# Side-chain substitutions at a modelled nanobody interface

The target is a heavy-metal-associated domain-containing protein from Cytophagales.

Target sequence, possibly a single domain of the protein: MTLKAMAHGRYILNFKGIPPLPADDMKLIRSKTQLVDASRKTLLVEGNEETVMNELARKLPQWTVSKESCYTVPTTRPAVQKPPKS

Starting nanobody, numbered sequentially along the chain: QVQLQESGGGLVQAGGSLRLSCAASGRTDLILLTGWYRQAPGKEREFVATILFTDNPDYADSVKGRFTISRDNAKNTVYLQMNSLKPEDTAVYYCAAAYSYHRSRRRRPEFYEYWGQGTQVTVSS

Modelled complex:
Amino acid sequence: MTLKAMAHGRYILNFKGIPPLPADDMKLIRSKTQLVDASRKTLLVEGNEETVMNELARKLPQWTVSKESCYTVPTTRPAVQKPPKS
Amino acid sequence: QVQLQESGGGLVQAGGSLRLSCAASGRTDLILLTGWYRQAPGKEREFVATILFTDNPDYADSVKGRFTISRDNAKNTVYLQMNSLKPEDTAVYYCAAAYSYHRSRRRRPEFYEYWGQGTQVTVSS
């Protein structure tokens, strides 16, 4: 086990194509990471750095993979629409 | 735009079973999360169950072990199988869908963008 194999963090996966998100890609992503947030074609996942930045990036050519920014921007979040009033 | 239509509600004796259906139409390819909520008279809308597009379900404690949420992608339909029904399960059941997912807030109704009209479930003693 290497030191990099023990590193965990948050990563952003952006699908380059047109929805729906490919089922096989999503199965792979879910098997290797924990899904934190998703909106349209952008995923925020938790996982091992080697797995996400190397293995998944290589196996998922239809996606861009990057580390979550480490800046203090608590106001940046996915939009959440409210349900219609009942 | 997504339209949701619930069906399968009705009257049932305590201990009985019902299966609710939520048929989706429109831009169903963008749905990431579908859920069931219920509202009894004089009470607030209550979380029942949700399911991710990857078939990861989540249940309220009050229904765990009795209710099962599932998906049929070919029919764009989400089901709620309700077994061992109790009078306290009596409510209008609503289907809801969202184009986004937040792990810590998946149970909160305000994060669901689309809602059905509801179907009445009545469980008699």

Every structure and every effect on binding described here comes from computation, not from experiment.

## Step 1. Y101F

Y101F removes the hydroxyl from Tyr101 in the binder's CDR3. The starting design cannot be placed reliably on the target, so the tyrosine's contacts are unknown.

The substitution is expected to leave binding about as it is, and the starting design remains the current lead. The variant's placement is also uncertain, which prevents a structural interpretation.

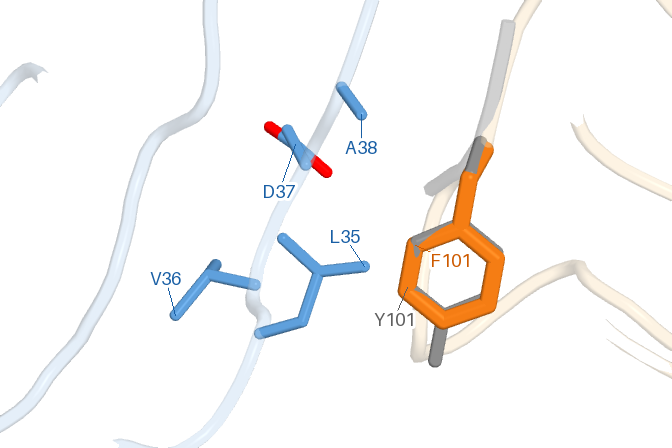
Y101F, with the old side chain in gray, the new one in orange, and target residues Leu35, Val36, Asp37 and Ala38 in blue. Each close-up shows one of several predicted models, with close polar atoms joined by dashes; the text follows the consensus of the predictions, so the two can differ.

## Step 2. H102T

H102T replaces the imidazole of the binder's His102, also in CDR3, with a small, branched, hydroxyl-bearing side chain. No contacts can be assigned to the histidine.

Where this substitution is made, predicted affinity slips, and the current lead is unchanged. The model again settles on no dependable binding mode, leaving the decline unexplained.

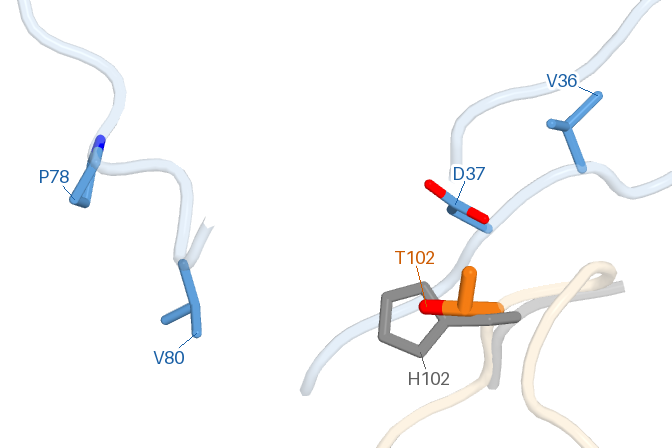
H102T, with target residues Val36, Asp37, Pro78 and Val80.

## Step 3. H102S

H102S replaces the same histidine, whose partners are undefined, with serine, which offers a hydroxyl on an unbranched side chain.

The variant gains predicted affinity and becomes the current lead. The complex is now modelled with confidence, and the binder's Ser102 forms a hydrogen bond to Asp37 in a strand of the target. A hydroxyl is a good donor for a carboxylate, but threonine has one too, so serine's compact shape probably matters as well.

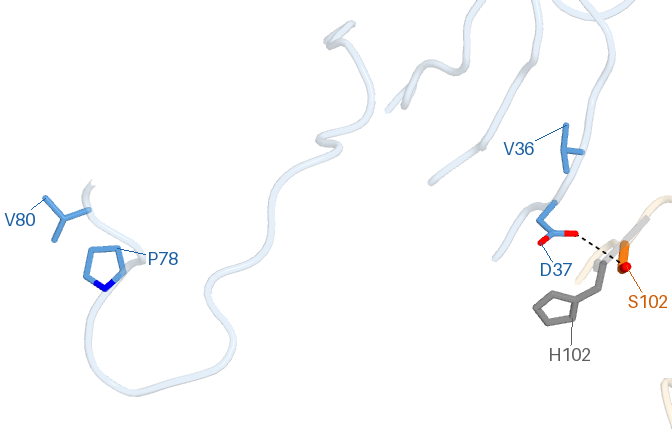
H102S, with target residues Val36, Asp37, Pro78 and Val80.

## Step 4. L32V

In the binder's CDR1, Leu32 rests against the target's Ala38. L32V shortens this side chain by one carbon and moves its branch next to the backbone.

The computation flags a large fall in affinity, and leucine stays. The variant no longer has a reliable placement on the target. Valine may lack the reach to meet the target's strand, although there are no dependable contacts to confirm this.

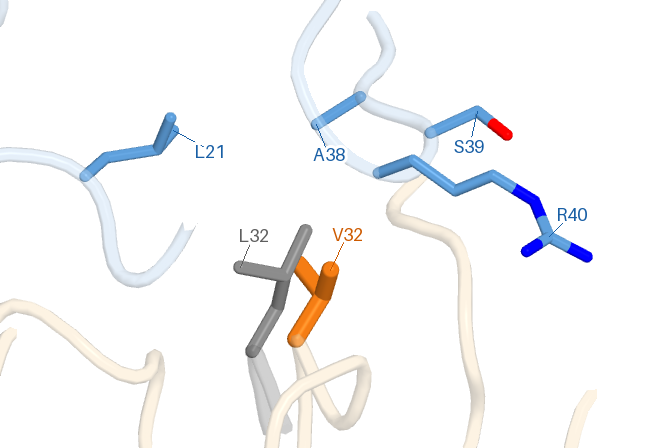
L32V, with target residues Leu21, Ala38, Ser39 and Arg40.

## Step 5. L52D

The binder's Leu52, in CDR2, lies against Arg30 in a target helix and Leu35 in a target strand. L52D exchanges its hydrocarbon branches for a negatively charged carboxylate.

In silico, affinity improves greatly over the current lead, and H102S+L52D is carried forward. Asp52 forms a salt bridge with the target's Arg30, while the neighbouring binder residue Phe53 gains contact with the target's Leu35. The benefit plausibly comes from giving the arginine an oppositely charged partner, together with better hydrophobic packing beside it.

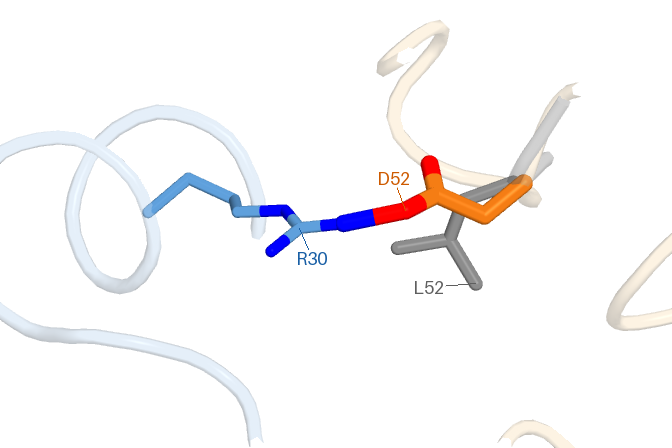
L52D, with the previous binder superimposed on the new pose and target residue Arg30 shown.

## Step 6. Y101T

In the current lead, Tyr101 lies along the target's Leu35, Val36 and Asp37, and its backbone is hydrogen-bonded to that of the target's Ala38. Y101T replaces the aromatic side chain with a short polar one.

The substitution is expected to weaken binding and is not retained. Thr101 keeps the backbone bond and touches Ala38, but loses the ring's packing along the strand. The binder also shifts on the target's Arg30: its Asp52 loses the salt bridge, and its Thr54 exchanges one hydrogen bond for another involving backbone. The ring therefore seems both to cover the strand and to help orient the binder.

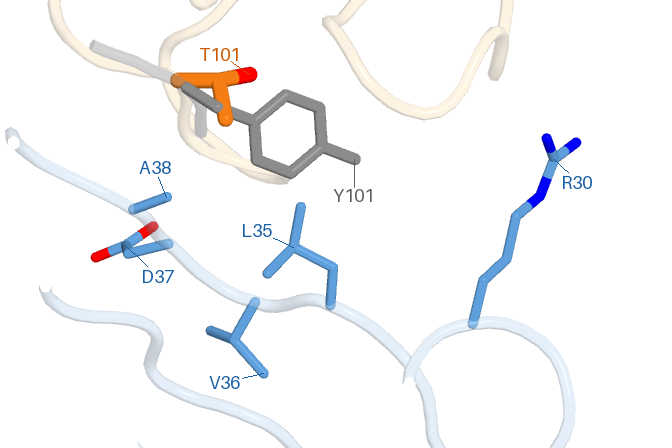
Y101T, with target residues Arg30, Leu35, Val36, Asp37 and Ala38.

## Step 7. Y99N

The binder's Tyr99, in CDR3, only grazes the target's Ser39 and Arg40. Y99N puts a small amide in place of its ring.

With this substitution, predicted affinity is essentially preserved, and the current lead stands. Asn99 brushes the same residues just as lightly, suggesting that the ring contributes little here.

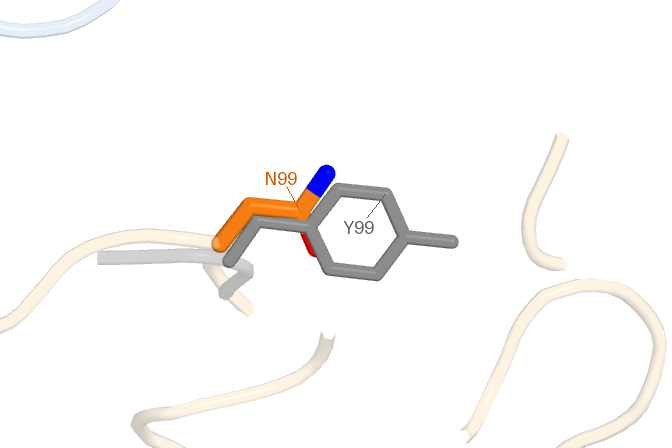
Y99N, with no target residue close enough to be drawn.

## Step 8. R103P

Arg103 in the binder's CDR3 packs against the target's Val36 and shares a backbone hydrogen bond with it. Its side chain forms a salt bridge with the target's Glu46, while lying near the like charge of the target's Arg10. R103P introduces an uncharged, cyclic residue.

The variant loses predicted affinity, so arginine is kept. Pro103 makes only glancing contact with the target's Leu35, Val36 and Asp37, and both the salt bridge and the backbone bond disappear. Proline has no amide hydrogen to donate and restricts the main chain, which probably suits it poorly to pairing with a strand.

Elsewhere in the binder, Tyr101 loses its packing on the target's Val36 and Asp37, as does Asn56 on the target's Arg30. New contacts, from the binder's Asp29 and Tyr99 to the target's Pro19 and Arg40 respectively, apparently do not compensate.

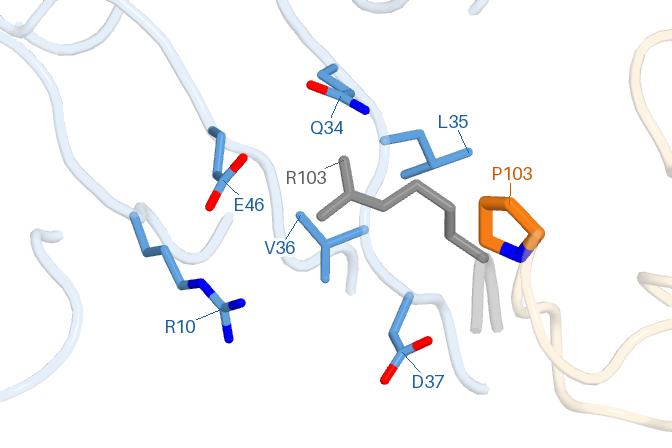
R103P, with target residues Arg10, Gln34, Leu35, Val36, Asp37 and Glu46.

## Step 9. Y101F

Y101F is now made in the H102S+L52D background, where the binder's Tyr101 covers target residues Leu35 to Asp37 and bonds through its backbone to the target's Ala38.

Computed affinity is on par with the current lead, which keeps its tyrosine. Phe101 reproduces these contacts, although the binder shifts and its Thr54 loses contact with the target's Met26. Taken with Y101T, this suggests that the ring matters and its hydroxyl is dispensable.

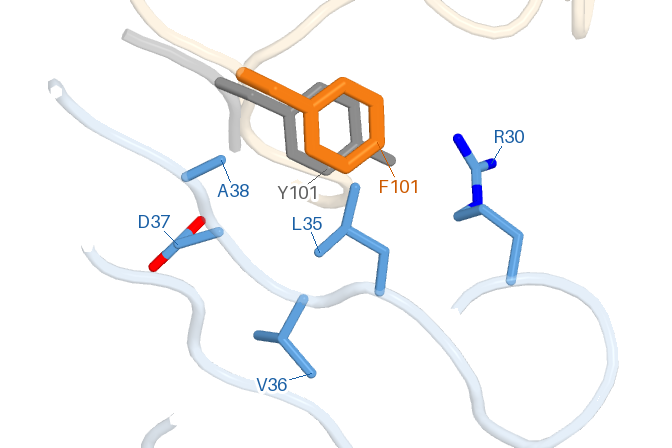
Y101F, with target residues Arg30, Leu35, Val36, Asp37 and Ala38.

## Step 10. Y99K

Y99K places a flexible, positively charged side chain where the binder's Tyr99 skims the target's Ser39 and Arg40.

Binding is expected to stay much the same, and the substitution is not adopted. Lys99 has similarly marginal contact with both residues, probably too little for repulsion from the arginine to matter.

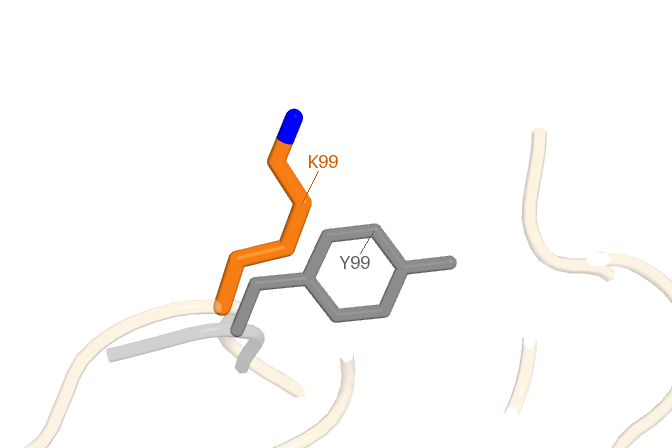
Y99K, with no target residue near enough to appear.

## Step 11. Y99Q

Y99Q replaces the same tyrosine, at the fringe of the target's Ser39 and Arg40, with a neutral amide longer than asparagine.

Where glutamine is introduced, modelled affinity holds roughly steady, and the current lead is unchanged. Gln99 retains only a faint contact with Arg40. Aromatic, amide and basic side chains thus behave alike, as would be expected of a peripheral position.

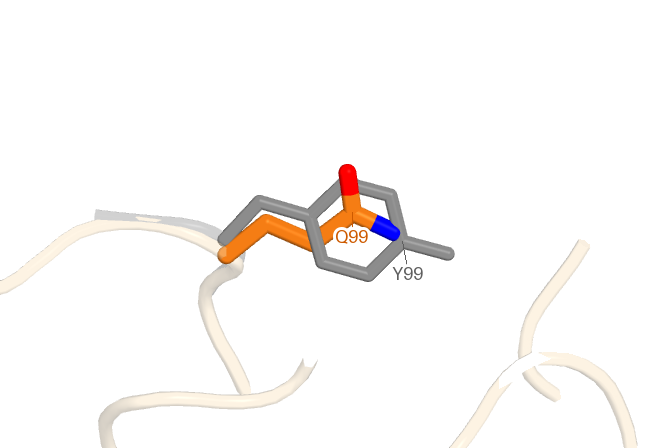
Y99Q, with no target residue within drawing range.

## Step 12. S102V

The binder's Ser102 is hydrogen-bonded to the target's Asp37. S102V substitutes a branched, nonpolar side chain.

The variant suffers a large loss of predicted affinity, and serine stays. Val102 presses against Asp37 without the hydrogen bond, and the binder shifts. Its Arg103 no longer lies near the target's Arg10, but any relief of repulsion is outweighed. Added bulk and a nonpolar group beside a carboxylate are both plausible costs.

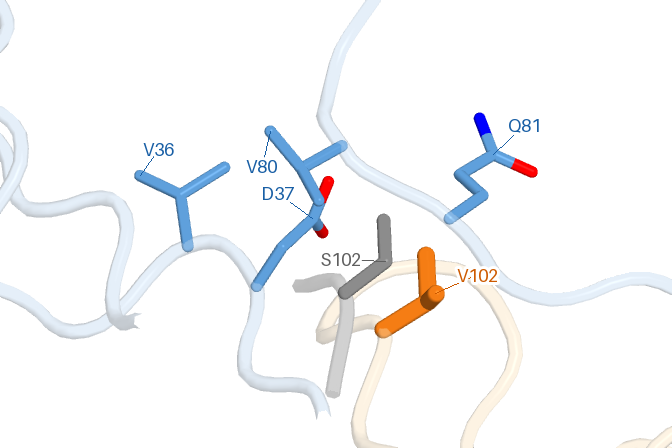
S102V, with target residues Val36, Asp37, Val80 and Gln81.

## Step 13. L32T

L32T replaces the binder's Leu32, which contacts the target's Ala38, with a shorter and more polar residue.

The prediction points to lower affinity, and the substitution is set aside. Thr32 has no persistent contact with the target, and the binder moves so that its Tyr101 packs against Ala38. As with valine, a short side chain branched near the backbone appears unable to stand in for leucine.

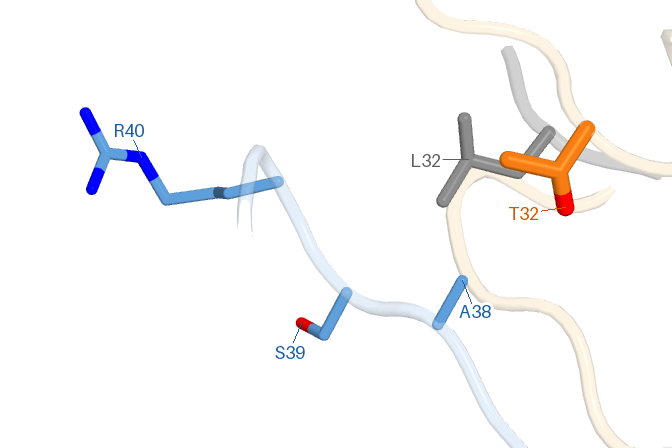
L32T, with target residues Ala38, Ser39 and Arg40.

## Step 14. S102T

S102T adds a methyl group to the binder's Ser102, whose hydroxyl bonds to the target's Asp37.

In silico, affinity declines sharply relative to the current lead, which keeps serine. Thr102 still makes the hydrogen bond, and the binder's Tyr101 gains contact with the target's Ala38, so the contacts do not explain the loss. Threonine and valine both branch at the β-carbon, however, and their shared outcome suggests that the available space or the local backbone conformation disfavors that shape.

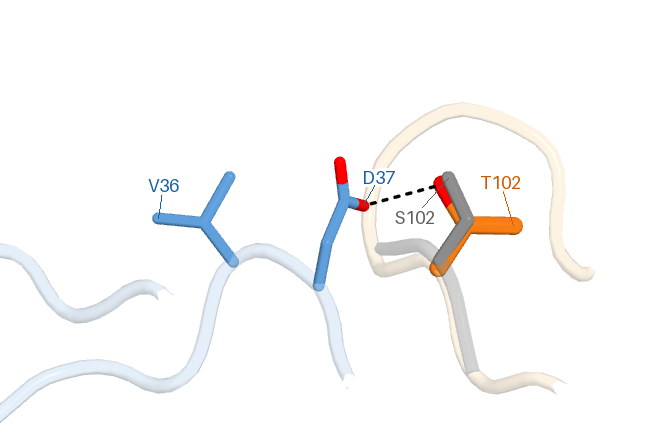
S102T, with target residues Val36 and Asp37.

## Step 15. F53I

Phe53 in the binder's CDR2 sits on a hydrophobic patch formed by the target's Leu21, Met26 and Leu35. F53I makes the side chain smaller and aliphatic.

The substitution is expected to improve binding, and H102S+L52D+F53I becomes the current lead. Ile53 packs only against Met26, and the binder settles differently. Its Asp52 now touches the target's Leu35, its Asp55 gains a backbone hydrogen bond to the target's Arg30, and its Tyr101 packs against the target's Ala38.

The Asp52 salt bridge is lost, along with the binder's Thr54 hydrogen bond to Arg30 and its packing on Met26. The smaller side chain may permit a better overall fit, though no single contact accounts for the gain.

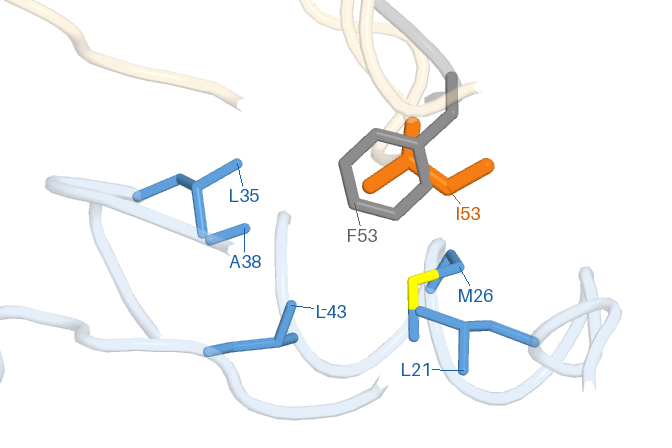
F53I, with target residues Leu21, Met26, Leu35, Ala38 and Leu43.

## Step 16. L32F

The binder's Leu32 now rests on the target's Ala38 and Ser39. L32F enlarges it to an aromatic side chain.

Where this substitution is made, predicted affinity falls, and leucine is retained. Phe32 keeps both contacts and also reaches the target's Leu21 and Arg40, so lost packing is not the explanation. The rigid ring may fit less comfortably, which, alongside the valine and threonine results, suggests a preference for leucine's size and shape.

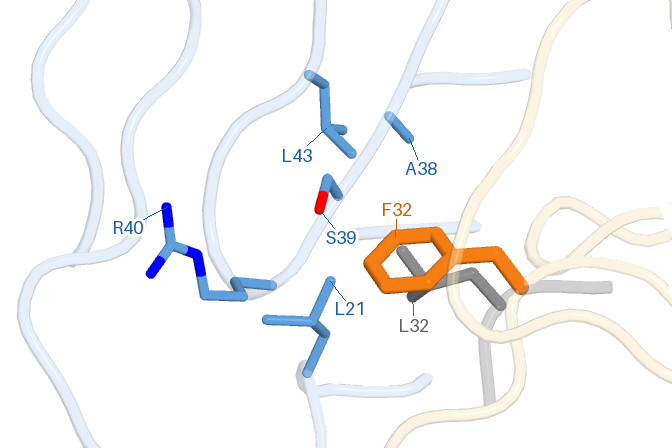
L32F, with target residues Leu21, Ala38, Ser39, Arg40 and Leu43.

## The resulting design and the target's preferences

The best design of the series is H102S+L52D+F53I, which has a confidently modelled interface and is predicted to bind far better than the starting nanobody.

Its sequence is: QVQLQESGGGLVQAGGSLRLSCAASGRTDLILLTGWYRQAPGKEREFVATIDITDNPDYADSVKGRFTISRDNAKNTVYLQMNSLKPEDTAVYYCAAAYSYSRSRRRRPEFYEYWGQGTQVTVSS

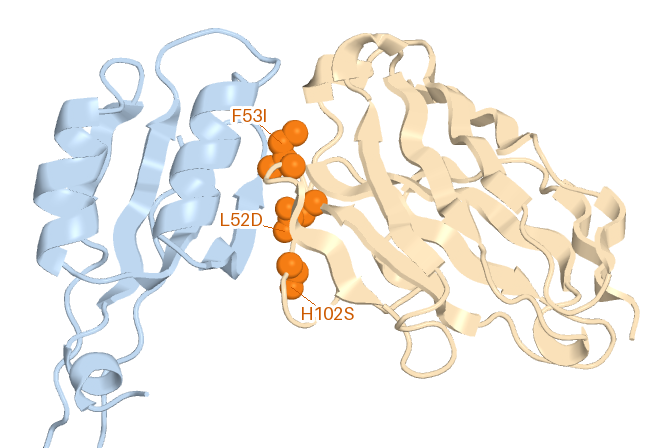
The whole final complex, with the target in pale blue, the binder in pale orange, and the side chains introduced by H102S+L52D+F53I as orange spheres.

The predictions favor a binder whose CDR3 pairs with the target's strand, through backbone hydrogen bonds from binder positions 101 and 103 to the target's Ala38 and Val36. Position 101 is best served by an aromatic ring, either tyrosine or phenylalanine, and position 103 by an arginine that also reaches the target's Glu46. Serine is preferred between them, probably for its small, unbranched shape, since its bond to the target's Asp37 is not among the final model's established contacts.

In CDR2, the models favor aspartate over leucine at position 52, even though its salt bridge does not persist, and isoleucine over phenylalanine at position 53, against the target's Met26. Binder residues Thr54, Asp55 and Asn56 engage the target's Arg30. In CDR1, leucine is preferred at position 32, while Asp29 and Leu30 meet the target's loop around Pro19, with their alternatives untested.

Binder position 99 tolerates every replacement tried, without predicted benefit. The computed results argue against β-branched residues at 102, proline at 103, loss of the ring at 101, and either shorter or bulkier replacements for Leu32.